# Designing a minibinder for a mycobacterial M17 peptidase domain

How can a small protein satisfy backbone hydrogen bonds, oily side chains and charges all at one site? That is the problem posed by this target, an M17 family peptidase N-terminal domain-containing protein from Mycobacteriaceae, where strands and loops lie beside helices bearing both nonpolar and acidic residues.

Target sequence: MLVSTQPGYPAPTVTVTDSLPFETKGAADEAVLIVPVVSPGDESEPVVAATEPALPAEAVAEIESGLRALNAKGGSEQVNRLVVASLPVASVLTVGLGKARDSWPADLVRRAAGTAARSLNGTAEVVSTLAGLPGEPDEDVVAAAVEGLLL

Starting binder, 72 residues: NEFPPPYYGWNEEGAKAYIWLPGEPETVKRLIRILERLKDESSPESRYRREELIEALKDFLEKLEKRREEAQ

In silico complex, binder last:
């Protein structure tokens, strides 16, 4: 507790939102956007996993094309950083979740979020969409997505 | 007196995290209850961080409920 009161070294300020900052304010030019990706089959090309918030189709295509160019497969905890010209963000950080699923183990999601967080050194602003996974709603999975990033 | 650097991978002075969640008040309420329970089982450091997240979720919930009242 005493450590948290020292000025000049605060924990990140957390804002929870149902609107992405660049959708309402036009741009988030210093932000890294975290996007979950999956590999639908063993040799399948990676795809963006989140169905909400819905990214523009052009941005999704650009992300997936960039991953293909890198030979990235969307494997569990695999992280890639991309410049995505069709989004007004500094970059996109993709986080692999492995194969596509209808329901997600919370520990898998927590580990992926933690691995994403460890790739963010030097980042002043992060926008996470990890809570937007498709399939059955599960608050334990949502908690894992958020806590793994912040804890 | 300098504060030691954070041991976590992305924390920067003045860093901001925007966490997207669906704008569904009942979902947010259930998430708060989960985190309230988990913080009781946490180390002191994890408890502090869970408390910060719960506060952010409560702020979000308040905004969602205000939107719903204004739409009626």
């Amino acid at each position: 507790m005493l450590v948290s009161t020292q000025p000049g070294y605060p924990a990140p300020t957390v804002t929870v939102t149902d609107s992405l900052p660049f959708e309402t304010k036009g741009a988030a030019d210093e932000a890294v956007l975290i996007v979950p990706v999956v590999s639908p089959g063993d040799e399948s090309e990676p795809v963006v996993a989140a169905t909400e918030p819905a990214l523009p189709a052009e941005a999704v295509a650009e992300i997936e094309s960039g991953l293909r160019a890198l030979n990235a497969k969307g494997g569990s905890e695999q992280v890639n950083r991309l410049v995505v010209a069709s989004l007004p963000v500094a970059s996109v950080l993709t986080v692999g979740l492995g194969k596509a699923r209808d329901s997600w183990p919370a520990d898998l999601v927590r580990r992926a979020a933690g691995t994403a967080a460890r790739s963010l050194n030097g980042t002043a602003e992060v926008v996470s969409t990890l809570a937007g996974l498709p399939g059955e709603p599960d608050e334990d999975v949502v908690a894992a997505a958020v806590e793994g990033l912040l804890l | 007196n300098e504060f030691p650097p954070p041991y976590y991978g992305w924390n920067e002075e003045g860093a901001k995290a925007y966490i997207w969640l669906p704008g569904e008040p009942e979902t947010v309420k259930r998430l708060i209850r989960i985190l309230e329970r988990l913080k009781d089982e946490s180390s002191p450091e994890s408890r502090y961080r869970r408390e910060e997240l719960i506060e952010a979720l409560k702020d979000f919930l308040e905004k969602l409920e205000k939107r719903r009242e204004e739409a009626q």

All structures and outcomes here come from comparing computed models of the interface, and none is measured. Each mutant is made from, and judged against, the best design so far, called the incumbent. Target residues are always labelled as such, and all others belong to the binder.

1. Do P6A, E13K, A15P and F60N make the binder bind better? No, predicted binding is far worse. In the second helix, Phe60 lies across target Val16, Thr17 and Asp18. Asparagine finds backbone hydrogen bonds there, but neighbouring Ala56 and Leu57 lose their contacts, and Arg67 loses its salt bridge to target Asp18. Position 6 shifts from target Tyr9 to target Ala117, Pro15 keeps alanine's contacts, and position 13 has no steady partner either way. A loosened helix may be responsible, though no change is isolated.

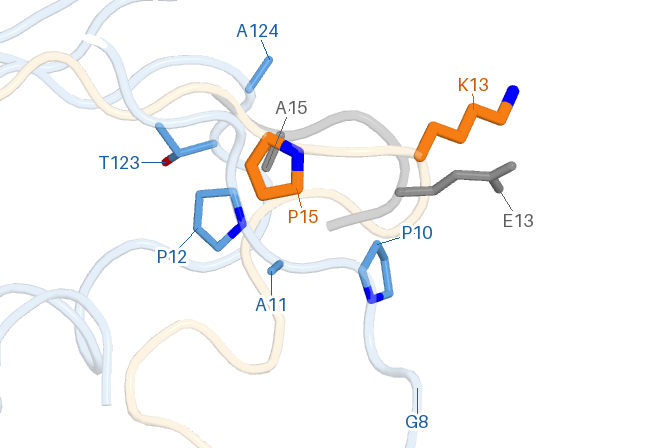
A15P and E13K near target Pro10, Pro12 and Ala124, with old side chains gray, new ones orange and target residues blue. Only one of the repeated predictions is pictured each time, with dashes for its possible hydrogen bonds; a bond that most other predictions lack is treated as absent in the text.

2. Do W10K, N11Y, K16R and E52A hurt binding? No, they are predicted to help, and this mutant becomes the incumbent. In the loop before the binder's strand, Lys10 gives up tryptophan's nonpolar contacts but forms a backbone hydrogen bond with target Ala117. Tyr11, replacing an unengaged asparagine, takes over target Pro12 and Leu120 and bonds to the backbone of target Leu149. On the strand, Arg16 adds a salt bridge to target Glu125, while position 52 stays out of contact. The relocated aromatic contact and new charge pair may share the credit.

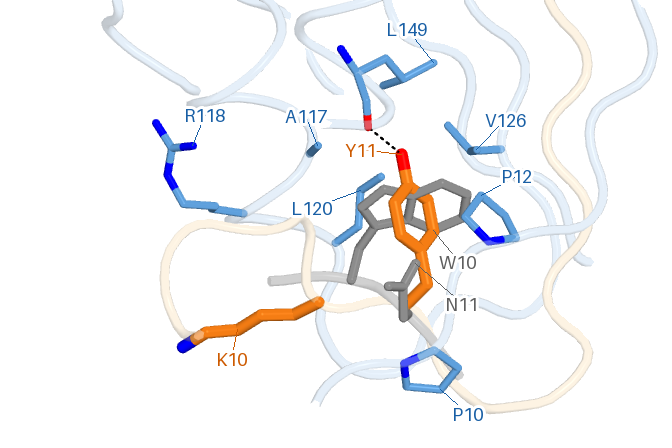
W10K and N11Y with target Pro12, Ala117, Leu120, Val126 and Leu149.

3. Is the mutant with E12P, L31F, Y48K and R49Y expected to keep, gain or lose binding? It is likely to lose binding. In the second helix, Tyr49 still meets target Ala11 and Leu151, but lacks arginine's hydrogen bonds to the backbone of target Tyr9 and Leu150. Loop residue Pro12 likewise drops a bond to target Ala124. Phe31 keeps leucine's partners, and Lys48 sheds only faint contacts. The missing hydrogen bonds are a plausible cause.

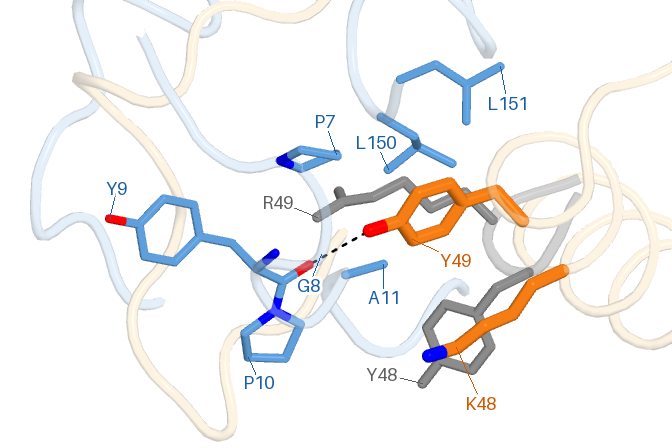
R49Y and Y48K with target Tyr9, Ala11, Leu150 and Leu151.

4. Does F60V improve binding? No, modelled binding falls sharply. Valine retains target Val16 but no longer reaches target Thr17 and Asp18. Both side chains are hydrophobic, so this single change suggests that size and shape matter: a broad ring spans the gap from the helix to the target's strand, where a short branch covers little.

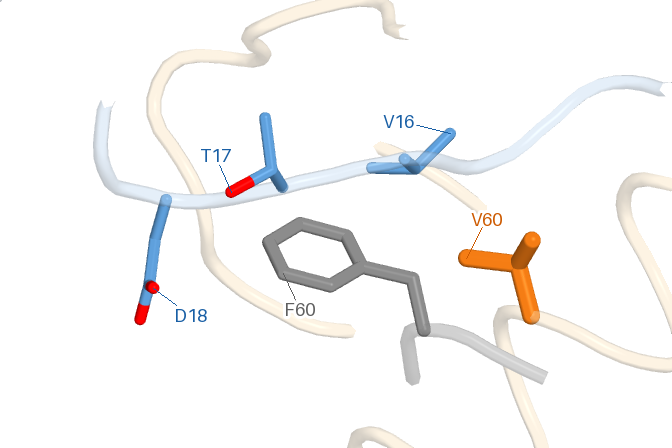
F60V with target Val16, Thr17 and Asp18.

5. Does L31S harm binding? Yes, predicted binding suffers badly. From the first helix, Leu31 rests against target Val142 and Ala143, which serine only grazes. Neighbouring Arg30 also loses its salt bridge to target Glu139. A small polar side chain probably leaves this nonpolar patch of target helix poorly covered.

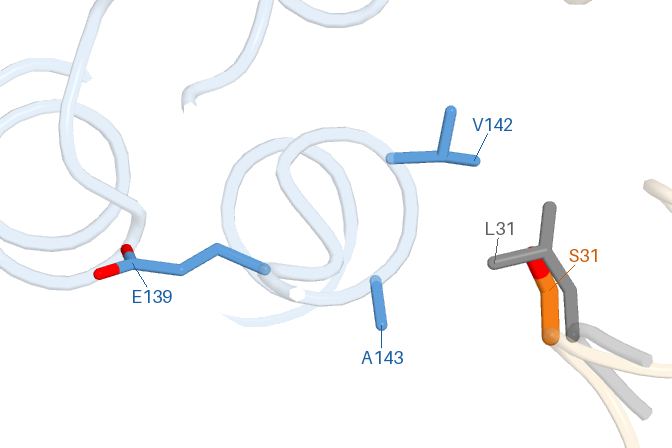
L31S with target Glu139, Val142 and Ala143.

6. Should R30M keep, gain or lose binding? It is predicted to keep it, and the incumbent stays. Methionine on the first helix still lies against target Glu139, although arginine's salt bridge is gone. That charge pair appears dispensable, which points to lost nonpolar contact as the likelier problem with L31S.

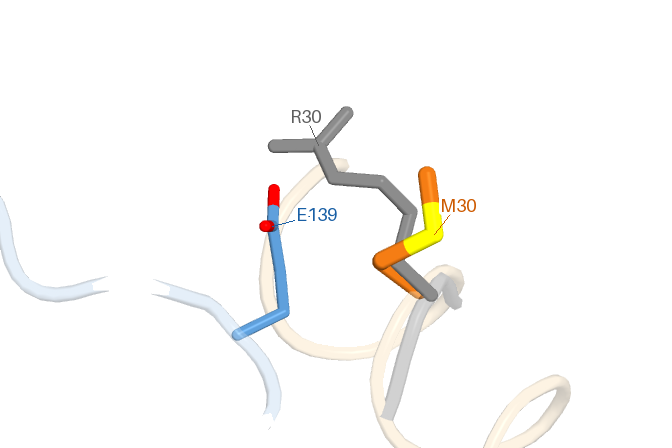
R30M with target Glu139.

7. Do F3L, E12K, E45A and F60Y strengthen binding? No, it is computed to weaken. Near the binder's N terminus, Leu3 loses phenylalanine's contact with target Leu151, and in the second helix Ala45 lets go of target Pro7. Lys12 stays on the target loop around Ala124. Tyr60 bonds to the backbone of target Asp18, while Trp20 loses its own bond there. Several small losses may add up, and tyrosine's part cannot be separated.

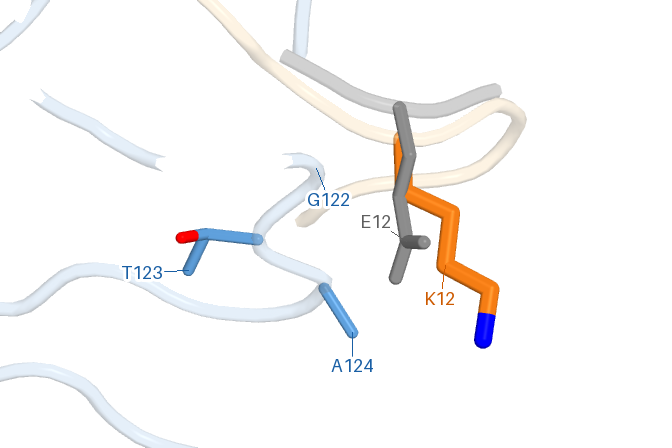
E12K with target Gly122, Thr123 and Ala124.

8. Do Y11F, E12K, Y18W and E45A cost any binding? Yes, predicted binding suffers. Lacking the hydroxyl, Phe11 loses the bond to target Leu149, and it also leaves target Ala117 and Leu120. On the strand, Trp18 keeps tyrosine's contacts and adds a hydrogen bond to target Glu125. Lys12 and Ala45 behave as in the previous mutant, so they are suspects alongside the missing hydroxyl.

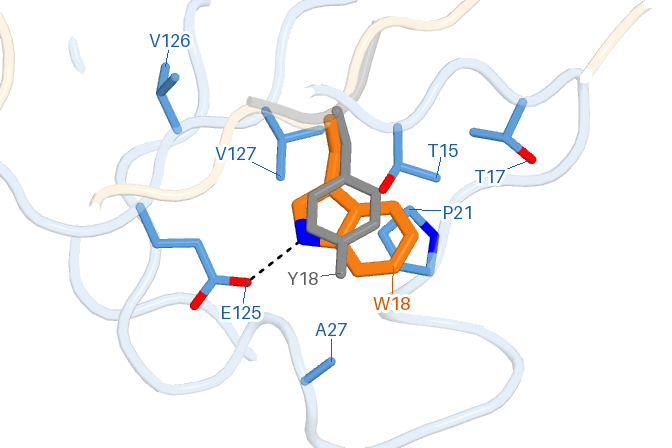
Y18W with target Thr15, Pro21, Glu125 and Val127.

9. Is I19M expected to keep, gain or lose binding? It is likely to keep it, and the incumbent retains Ile19. Methionine preserves the strand's backbone bonds to target Thr15 and Thr17 and its contact with target Val146, while trading target Val14 for target Leu149 and Leu150. This hydrophobic patch seems to accept either shape.

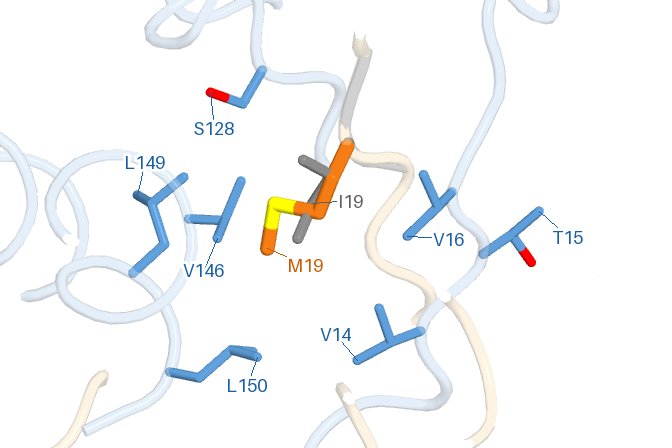
I19M with target Val14, Val146, Leu149 and Leu150.

10. Does L21E make the binder hold on better? No, it is predicted to bind worse. Just past the strand, glutamate keeps leucine's contact with target Val16 and its backbone bond to target Thr17. These unchanged partners do not explain the result, although placing a charge against valine may cost it favorable contact with water.

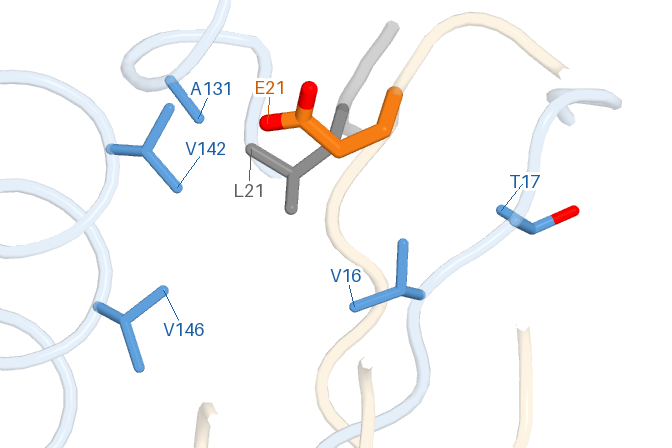
L21E with target Val16, Thr17, Val142 and Val146.

11. Do F3L, E13F, Y18I and L53M hurt binding? Yes, the predicted loss is large. Ile18 keeps the strand's backbone bonds but misses target Thr15 and Pro21, which the tyrosine ring reaches. Leu3 again leaves target Leu151, Met53 in the second helix leaves target Glu147, and Phe13 finds no steady partner. Thinner side-chain coverage across these sites is a reasonable explanation.

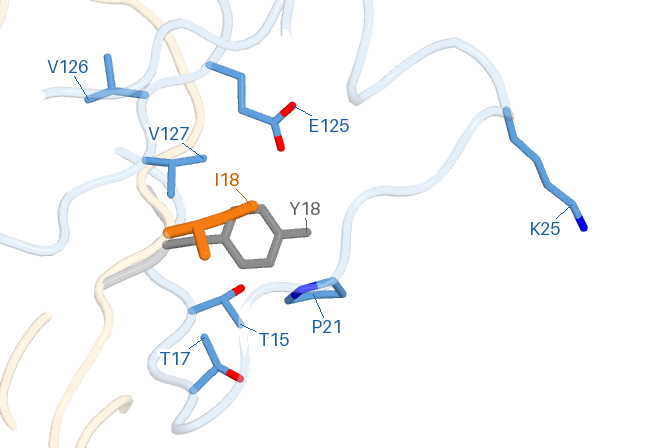
Y18I with target Thr15, Pro21, Glu125 and Val127.

12. Would A15V keep, gain or lose binding? It is expected to lose a great deal. At the entrance to the strand, both residues make the same backbone bond to target Thr13, so the direct contact offers no explanation. Nearby, Tyr8 leaves target Leu151, and Lys10 leaves target Tyr9 and Ala117. Valine's branched bulk may disturb how the preceding loop sits.

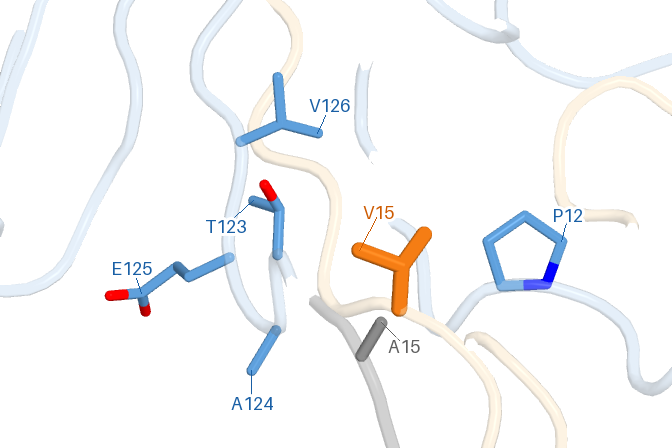
A15V with target Pro12, Ala124 and Val126.

13. Does Y8Q improve binding? No, modelled binding goes down. In the loop, Tyr8 leans on target Leu151, whereas glutamine has no lasting contact, and Lys10 rearranges its partners. A ring probably suits this nonpolar spot better than a flexible, polar amide.

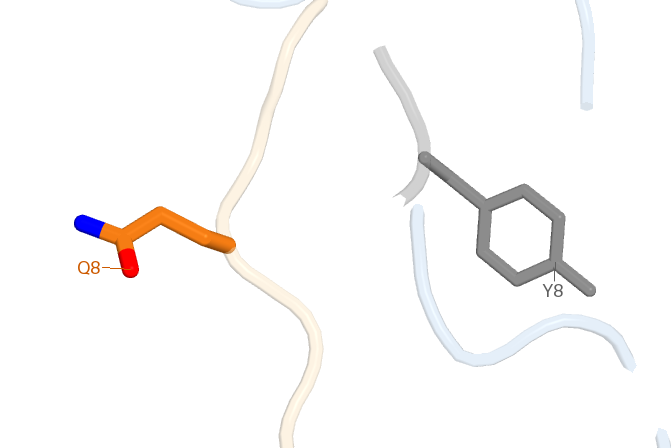
Y8Q, with the old binder laid onto the new pose and no target residue close enough to draw.

14. Do G9S, E13A, R16M and R67Q damage binding? Yes, predicted binding drops steeply. Met16 keeps its backbone bonds but loses the salt bridge to target Glu125, and Gln67, late in the second helix, loses the one to target Asp18. Ser9, like glycine, makes only glancing contact, and Ala13 makes none that lasts. Removing positive partners for these acids may matter, although Tyr8, Lys10 and Arg49 also lose contacts.

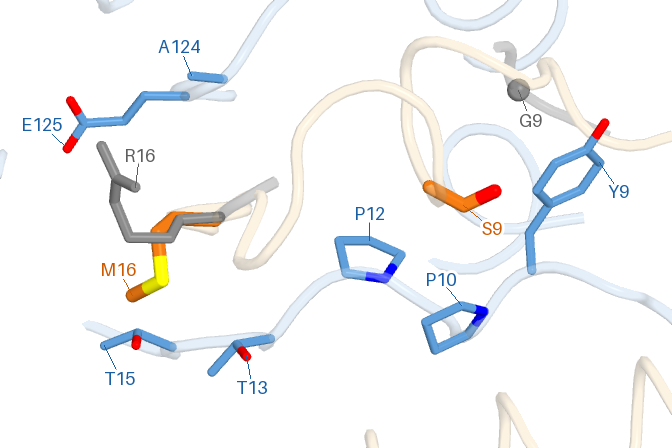
R16M and G9S with target Tyr9, Pro10, Thr13 and Glu125.

15. Is G9P expected to keep, gain or lose binding? It is likely to gain binding, and becomes the incumbent. Where glycine only brushes the surface, proline nestles against target Ala117, Arg118, Leu150 and Leu151. Elsewhere, Glu45 gains a hydrogen bond to target Ser4. The ring probably adds nonpolar contact while stiffening the loop. Lys10 loses its backbone bond to target Ala117, so that bond appears inessential.

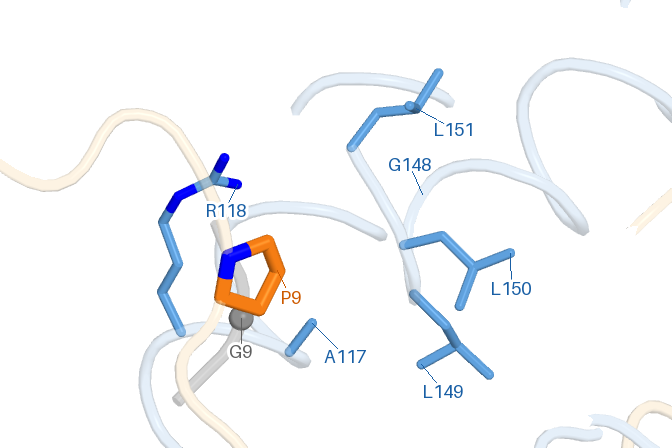
G9P with target Ala117, Arg118, Leu150 and Leu151.

16. Do P9I, E12I, R49M and F60Y make binding stronger? No, it is predicted to be much weaker. Ile9 merely skims the target, and Met49 cannot make arginine's hydrogen bonds to the backbone of target Tyr9 and Leu150. Ile12 and Tyr60 keep their predecessors' partners. Positions 9 and 49 are thus the likeliest causes, suggesting that hydrophobic bulk is a poor substitute for proline's shape or arginine's donors.

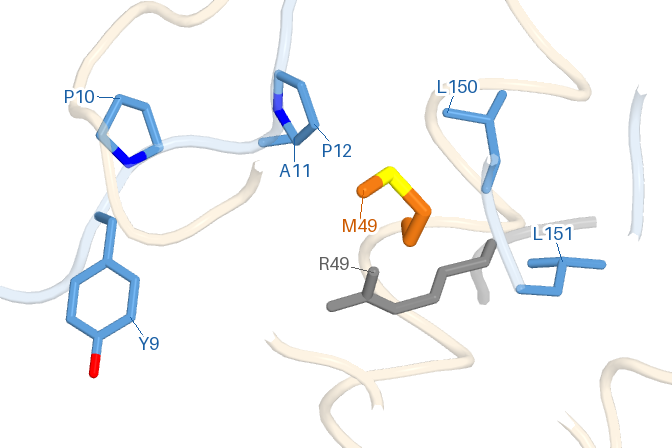
R49M with target Tyr9, Pro12, Leu150 and Leu151.

17. Does L38I hurt binding? Yes, computed binding suffers. Both side chains sit at the fringe of target Glu147, so the direct contact does not explain it. Isoleucine branches close to the backbone and suits helices less well, which might shift the first helix. Contacts are also lost farther away, at Tyr8, Pro9 and Ile19.

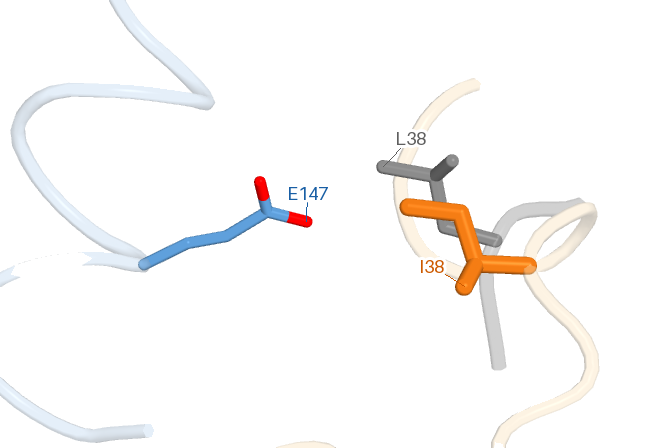
L38I with target Glu147.

18. Should Y18I, P22H, R30Y and L38N together keep, gain or lose binding? They are predicted to lose it by a wide margin. Ile18 again misses target Thr15, and Asn38 loses leucine's faint contact with target Glu147. Tyr30 stays against target Glu139 without a salt bridge, while loop residue His22 gains target Glu52. Since R30M tolerates losing that bridge, positions 18 and 38 are stronger suspects, though neither is isolated here.

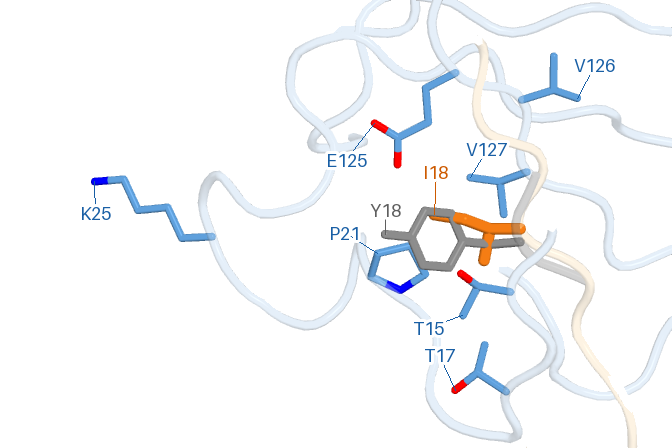
Y18I beside target Thr15, Thr17, Pro21 and Val127.

The best design overall is mutant 15, which carries G9P, W10K, N11Y, K16R and E52A. It is predicted to bind better than the start, with a confidently modelled interface.

Final sequence: NEFPPPYYPKYEEGARAYIWLPGEPETVKRLIRILERLKDESSPESRYRREALIEALKDFLEKLEKRREEAQ

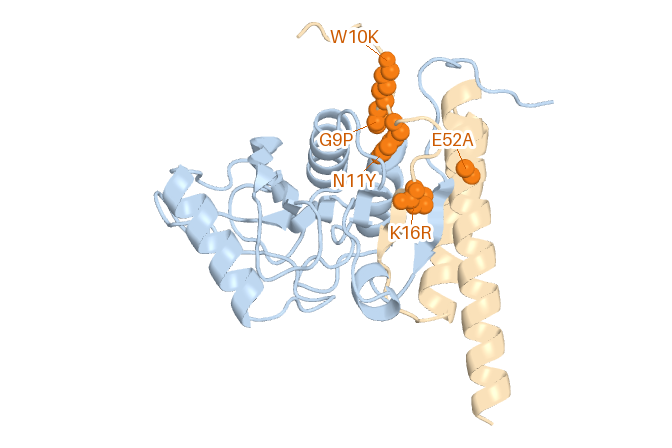
The whole final complex, with the target pale blue, the binder pale orange and side chains that differ from the start as orange spheres.

What does this target want from a binder? The predictions favor a central stretch, residues 15 to 21, whose backbone pairs with target Thr13 to Thr17 on one side and target Ala124 to Ser128 on the other. They favor small alanine at 15, isoleucine or methionine at 19 and nonpolar leucine at 21. Combined changes also point to arginine at 16 and an aromatic ring at 18. Trp20 makes broad contact but is never varied.

In the preceding loop, the models prefer tyrosine at 8, proline at 9 and, less certainly, tyrosine at 11. On the helices, they prefer leucine at 31 and 38 and phenylalanine at 60. Arg49, which bonds to the target's backbone, and Arg67, which pairs with target Asp18, look worth keeping, while position 30 can do without its charge.

The predictions argue against shrinking the hydrophobic side chains at 31 and 60, putting an acid at 21, removing the ring at 8, or adding a branch next to the backbone at 15 or 38.